# Reading mutations in a nanobody against shikimate kinase

The target was shikimate kinase from Microbacteriaceae.

Target sequence: MSASPITEPIVFIGPMASGKSSIGRRVAKQLGVPFVDSDKVFVAEHGVIADYFTSHGEQAFRDREADVVEALLLQSRADLASGQPSVIALGGGAIVSERTRANLADAHIVLVMTTEEAVLGRSNLSSRPLLANDPGAWSRILAERLPLYKQLASATFDTSRLPKDQIANSITAWVEAGCQPDESSTRRNGHDRINA

Starting nanobody, numbered sequentially along the chain: EVQVVESGGGLVQPGGSLRLSCAASGFTFNPRSDYIAWYRQAPGNQHERVAIINGGGSTNYPDSVKGRFTISRDNAKNTGYLQMNSLKSEDTAVYYCARIGFELGSSDFYDYWGQGTQVTVSS

All structures and effects on binding described here were computed, and none was measured in a laboratory.

## Round 1: Glu103Gln/Tyr110Arg

For the Glu103Gln/Tyr110Arg variant, predicted affinity declined sharply. In the binder's CDR3 loop, Glu103 had formed a salt bridge with target Arg128, while Tyr110 had rested against target Ile141 and hydrogen-bonded to Glu144. The variant could not be placed reliably. Removing an acid and adding a base may have suited this arginine-rich surface poorly, and the starting sequence remained the working design.

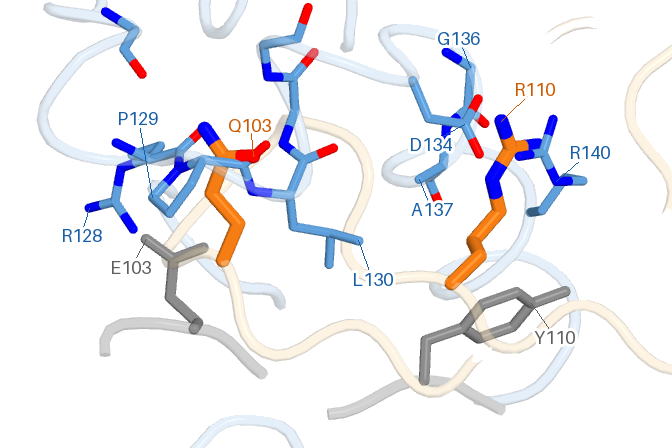
Glu103Gln/Tyr110Arg laid onto the earlier pose near target Arg128, Leu130 and Arg140, with old side chains gray, new ones orange and target residues blue. Here and below, any dashes link polar atoms that lie close in one sampled model; the discussion ignores those that don't recur across predictions.

## Round 2: Gly101Val

With Gly101Val in place, predicted binding rose greatly. This CDR3 glycine had only grazed target Leu130, whereas valine packed against both Pro129 and Leu130. Binder Tyr112 also reached Leu130. Covering this nonpolar patch apparently outweighed losses elsewhere, including the salt bridge from binder Arg99 to target Asp134. The mutation was kept.

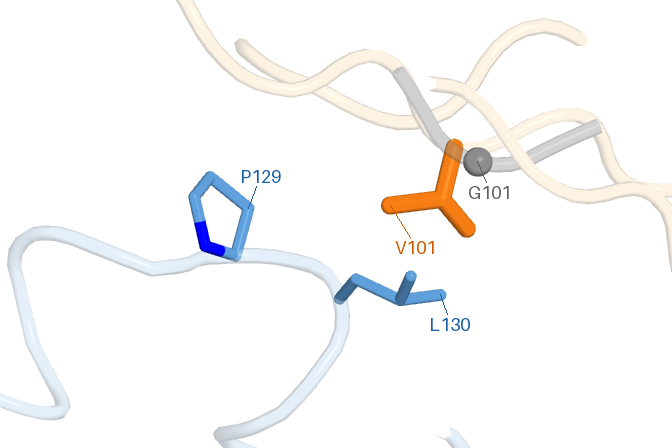
Gly101Val beside target Pro129 and Leu130.

## Round 3: Asn54Thr/Phe109Ile

The Asn54Thr/Phe109Ile variant was assessed next, and its modelled binding was stronger than the working design's. In CDR3, Ile109 retained phenylalanine's contacts with target Phe53 and Phe61 but gave up Glu58 and Arg62. In CDR2, the new threonine just brushed the target's own Thr54, where asparagine had made no lasting contact. Isoleucine may have fitted the aromatic patch more comfortably, but neither mutation was tested alone. Both were carried forward.

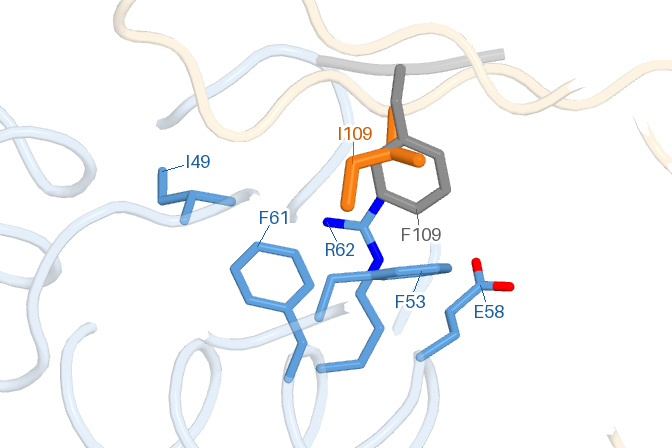
Phe109Ile among target Ile49, Phe53, Glu58, Phe61 and Arg62.

## Round 4: Phe102Ile/Leu104Tyr

This round looked at Phe102Ile/Leu104Tyr, and the prediction was reduced binding. In CDR3, Ile102 met target Ala50 and Phe53 as phenylalanine had, while Tyr104 lost leucine's faint contact with target Ser127. Losing the ring at 102 was a plausible cost, although the contacts gave no clear explanation. The pair was dropped.

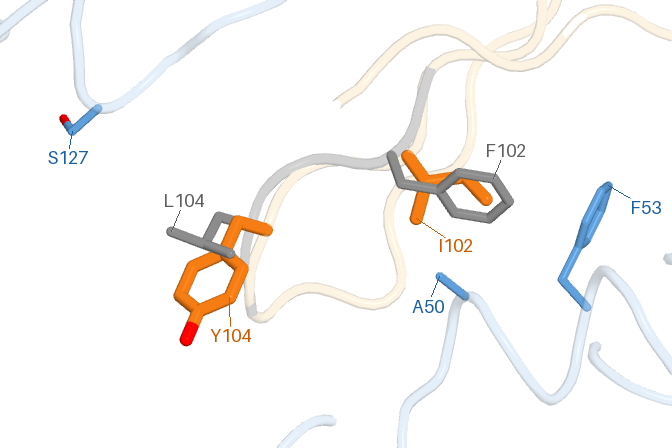
Phe102Ile/Leu104Tyr with target Ala50, Phe53 and Ser127.

## Round 5: Asn60Tyr/Gly105Tyr

For the Asn60Tyr/Gly105Tyr variant, computed affinity declined steeply. In CDR2, Asn60 had leaned on target Thr54; tyrosine instead lay against Ser55 and hydrogen-bonded to its backbone. In CDR3, residue 105 still only skimmed target Asp39, and Tyr112 lost its hydrogen bond to target Asp134. The loop may have needed glycine's flexibility, though either mutation could have been responsible. Neither was kept.

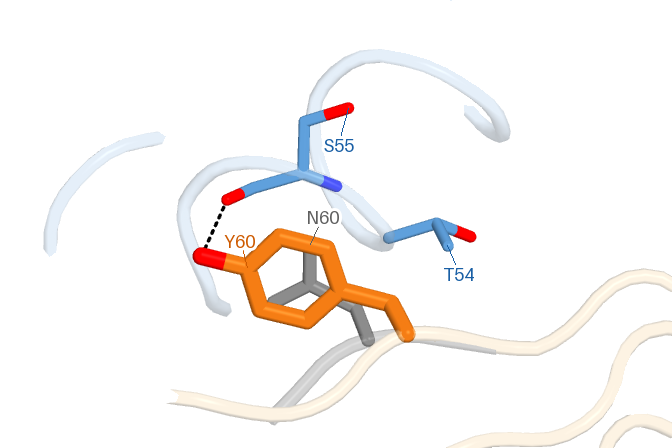
Asn60Tyr beside target Thr54 and Ser55.

## Round 6: Asn60Gln

With Asn60Gln in place, predicted binding fell. Glutamine carries the same amide on a longer side chain, and it still touched target Thr54, so the contacts did not explain the loss. The position may have preferred a short residue, and Asn60 stayed.

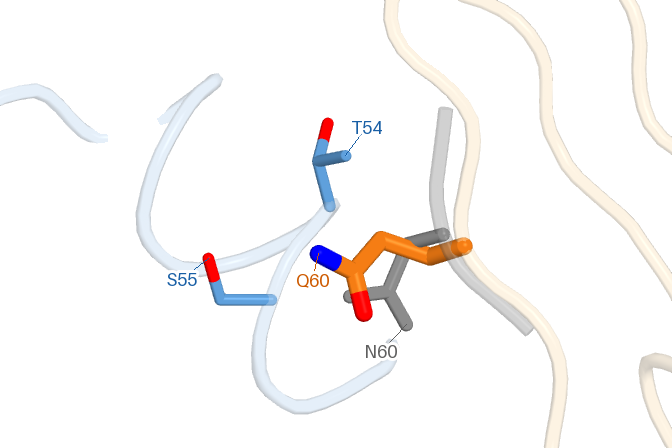
Asn60Gln beside target Thr54 and Ser55.

## Round 7: Phe102Leu

Next came the Phe102Leu variant, whose modelled binding was far weaker than the working design's. Leucine held on to target Ala50 but lost Phe53, suggesting that contact between the aromatic rings mattered. Binder Tyr35 also left Ala50, and binder Tyr112 lost its hydrogen bond to target Asp134. The mutation was rejected.

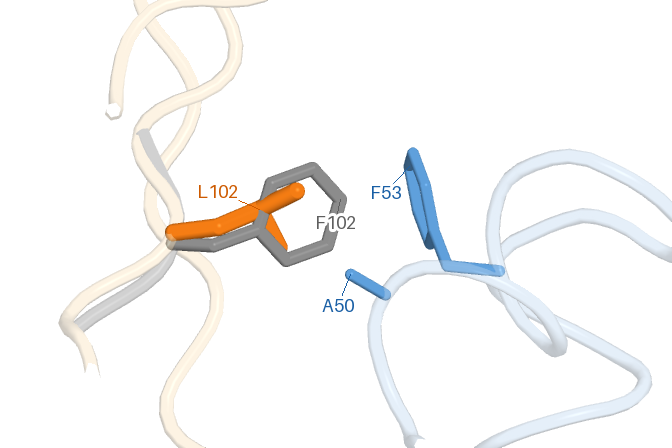
Phe102Leu with target Ala50 and Phe53.

## Round 8: Phe102Ile

Phe102Ile was examined alone and was predicted to reduce binding greatly. Isoleucine still reached target Ala50 and Phe53, yet binder Tyr35 and Tyr112 suffered the same losses as with leucine. The flat ring probably seated the binder in a way neither aliphatic residue could. This mutation may therefore also have caused the milder decline in round 4. Phe102 stayed.

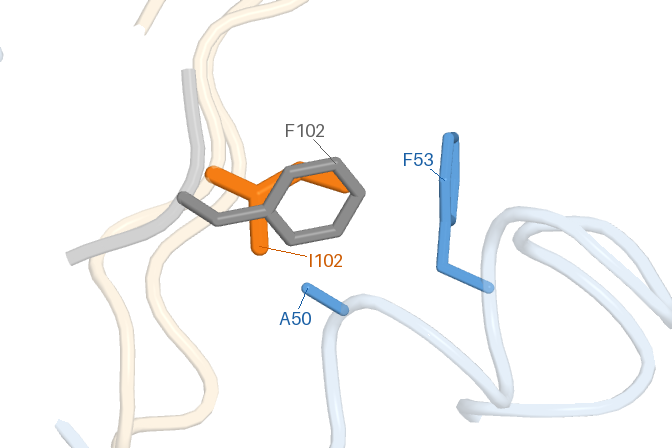
Phe102Ile with target Ala50 and Phe53.

## Round 9: Tyr35Leu

For the Tyr35Leu variant, predicted affinity held steady. In CDR1, tyrosine's packing against target Ala50 gave way to glancing contacts with Ala50, Phe53 and Thr54. Gains elsewhere, such as binder Phe102 reaching target Ile49, may have compensated. The working design was unchanged.

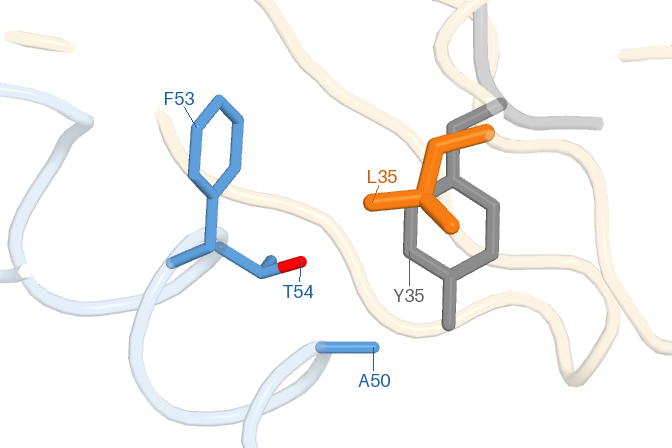
Tyr35Leu near target Ala50, Phe53 and Thr54.

## Round 10: Asp111Tyr

With Asp111Tyr in place, computed binding rose. The CDR3 aspartate had held its negative charge close to target Glu58. Tyrosine hydrogen-bonded to that glutamate and packed against both it and target Phe53. The gain probably came from replacing repulsion with a hydrogen bond while covering more of the aromatic patch. Tyr111 joined the working design.

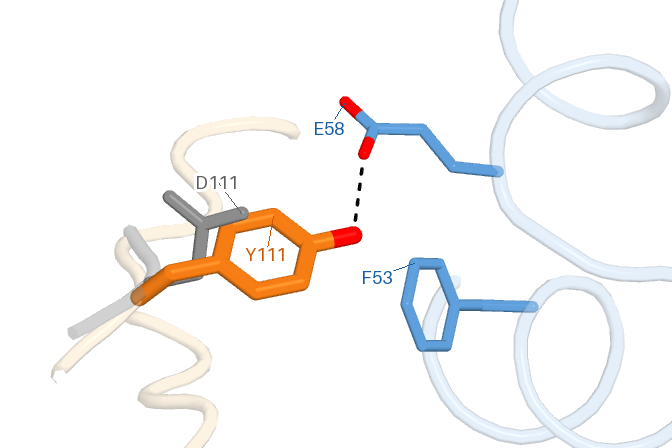
Asp111Tyr beside target Phe53 and Glu58.

## Round 11: Glu103Asp

When the Glu103Asp variant was assessed, its predicted binding was on par with the working design's. Binder Glu103 by then lay against target Met16 and Arg128 and hydrogen-bonded to the Leu130 backbone. The shorter aspartate preserved the packing and exchanged the hydrogen bond for a salt bridge with Arg128. This seemingly even trade was not adopted.

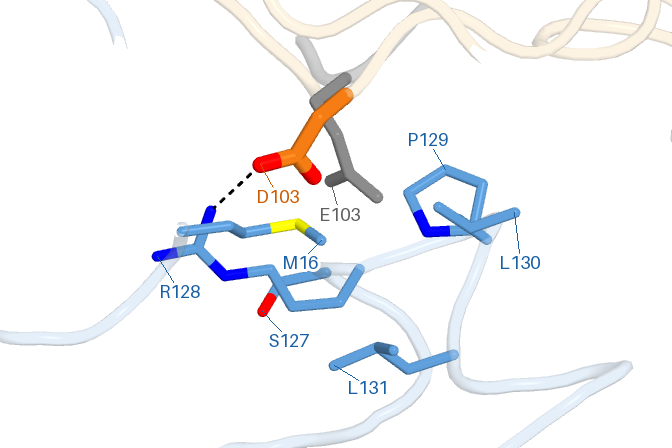
Glu103Asp among target Met16, Arg128 and Leu130.

## Round 12: Tyr35His

This round looked at Tyr35His, and the prediction was essentially unchanged binding. The smaller, more polar histidine hydrogen-bonded to target Thr54 instead of resting on Ala50. One interaction appeared to substitute for the other, and the binder kept Tyr35.

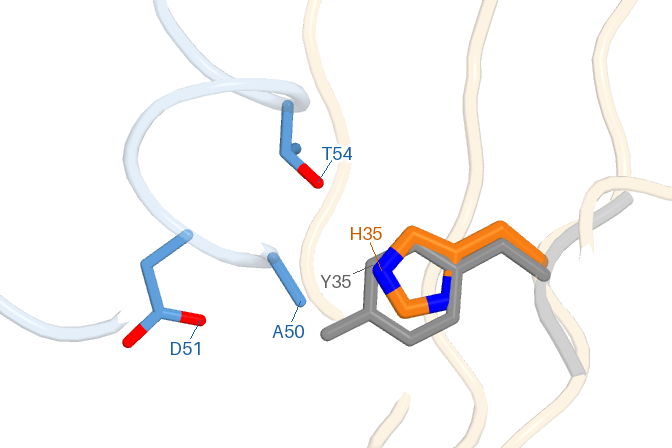
Tyr35His near target Ala50, Asp51 and Thr54.

## Round 13: Ser33Arg

For the Ser33Arg variant, modelled affinity held steady. Both residues at this CDR1 position touched target Pro129. Arginine found no partner for its charge, which may be why its extra reach added nothing. Ser33 was retained.

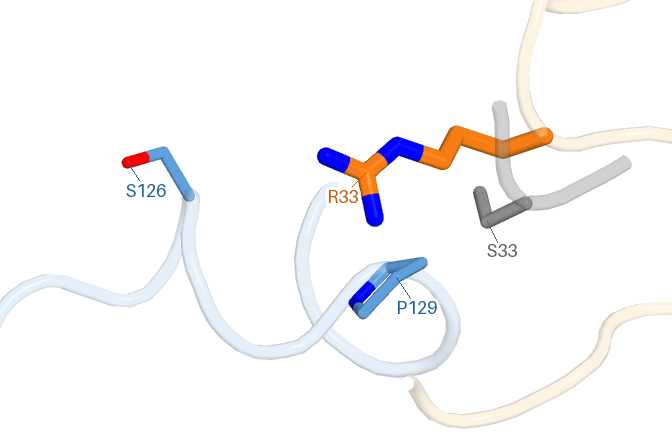
Ser33Arg near target Ser126 and Pro129.

## Round 14: Gly26Gln

With Gly26Gln in place, predicted binding stayed level. Neither residue made lasting contact with the target, so this CDR1 position probably had little influence on the interface. The mutation was set aside.

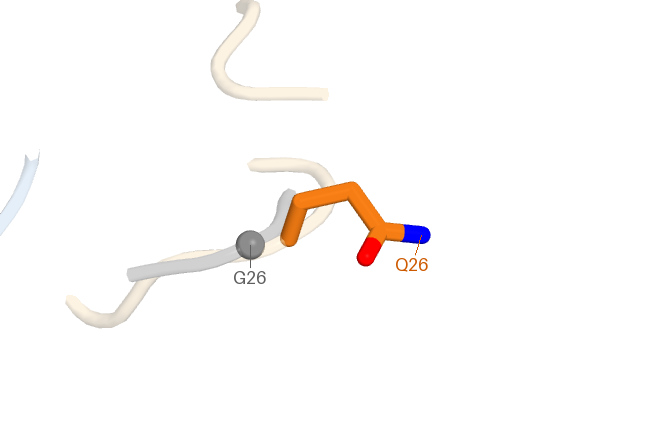
Gly26Gln, with no target residue close enough to be drawn.

## Round 15: Asn30Phe/Tyr35Phe

The Asn30Phe/Tyr35Phe variant followed, and its computed binding was comparable to the working design's. In CDR1, Asn30 had no stable contact by this stage, whereas Phe30 lay against target Pro129, Ala132 and Asn133. Binder Phe35 maintained the contact with target Ala50 without tyrosine's hydroxyl. The added contacts brought no evident benefit, and neither mutation was kept.

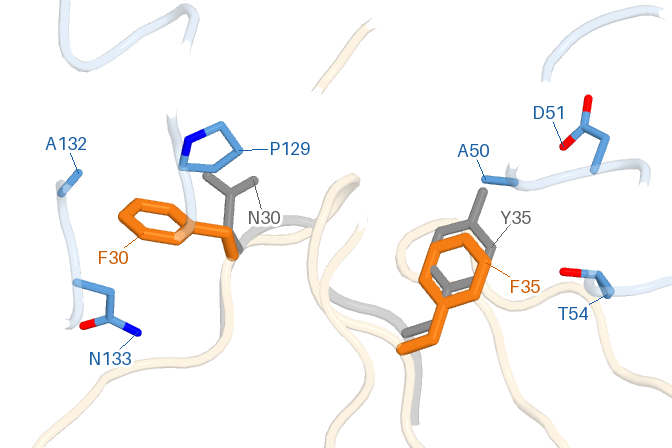
Asn30Phe/Tyr35Phe with target Ala50, Thr54, Pro129, Ala132 and Asn133.

## Round 16: Glu103Met

Glu103Met was examined and was predicted to leave binding about the same. Methionine stayed against target Met16 but lost the Arg128 contact and the hydrogen bond to Leu130. The acid thus seemed dispensable, hinting that Tyr110Arg did the damage in round 1, although that round used glutamine and an earlier design. Glu103 remained.

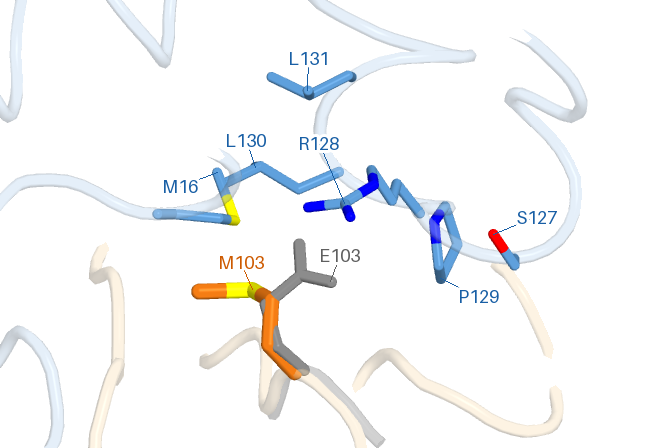
Glu103Met among target Met16, Arg128 and Leu130.

## Round 17: Phe27Trp/Ile109Glu

For the Phe27Trp/Ile109Glu variant, predicted affinity declined sharply. In CDR1, Trp27 touched target Asn133 just as phenylalanine had. In CDR3, Glu109 gained a salt bridge with target Arg62 but abandoned isoleucine's packing against Phe53 and Phe61. Putting a charge beside these nonpolar rings was the likelier cause, though the mutations were not separated. Both were discarded.

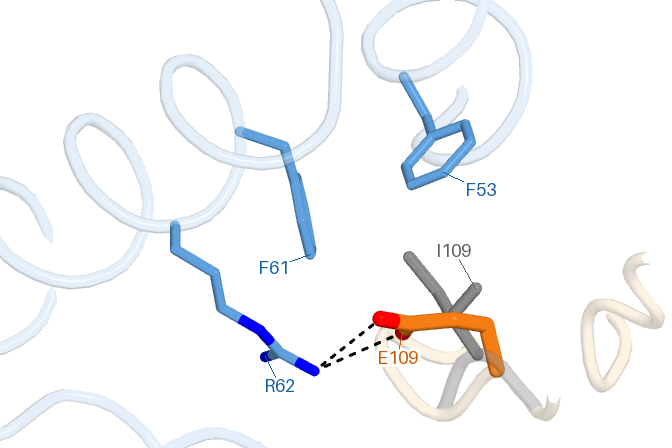
Ile109Glu among target Phe53, Phe61 and Arg62.

## What the predictions favored

The best design overall carried Asn54Thr/Gly101Val/Phe109Ile/Asp111Tyr and was predicted to bind far better than the starting nanobody.

Final sequence: EVQVVESGGGLVQPGGSLRLSCAASGFTFNPRSDYIAWYRQAPGNQHERVAIITGGGSTNYPDSVKGRFTISRDNAKNTGYLQMNSLKSEDTAVYYCARIVFELGSSDIYYYWGQGTQVTVSS

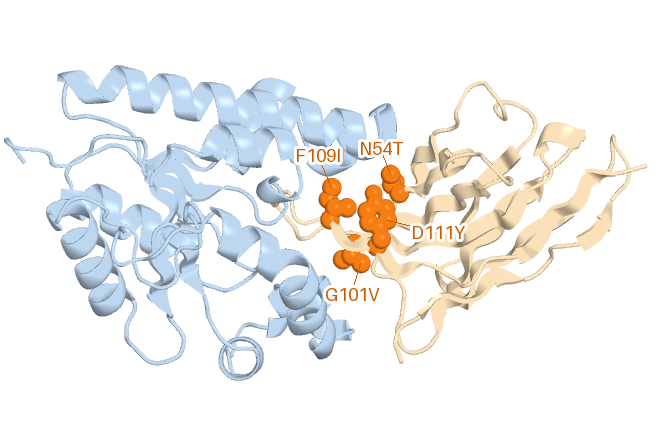
The whole final complex, with the target pale blue, the binder pale orange and side chains that differ from the start as orange spheres.

The predictions favored a CDR3 that covered the target's nonpolar patches. Around target Phe53, this meant an aromatic ring at binder position 102, a hydrophobic residue such as isoleucine at 109, and a tyrosine at 111 able to hydrogen-bond to target Glu58. At target Leu130, valine at 101 was strongly preferred to glycine, with binder Tyr110 and Tyr112 packing alongside.

Polar contacts completed the modelled interface. Binder Ser107 hydrogen-bonded to target Asp39 and Glu65, binder Asp108 engaged target Gly92, Gly93 and Arg145, and framework Arg49 bonded to the backbone of target Phe53 and Thr54. These residues were never varied, so their importance was inferred from the structure alone.

Binder positions 26, 30, 33, 35 and 103 accepted substitutions without predicted gain. The predictions disfavored aliphatic replacements at 102, an acid at 111 and a longer side chain at 60. Less certainly, because each came paired with another mutation, they also argued against bulk at 105, a negative charge at 109 and a positive charge at 110.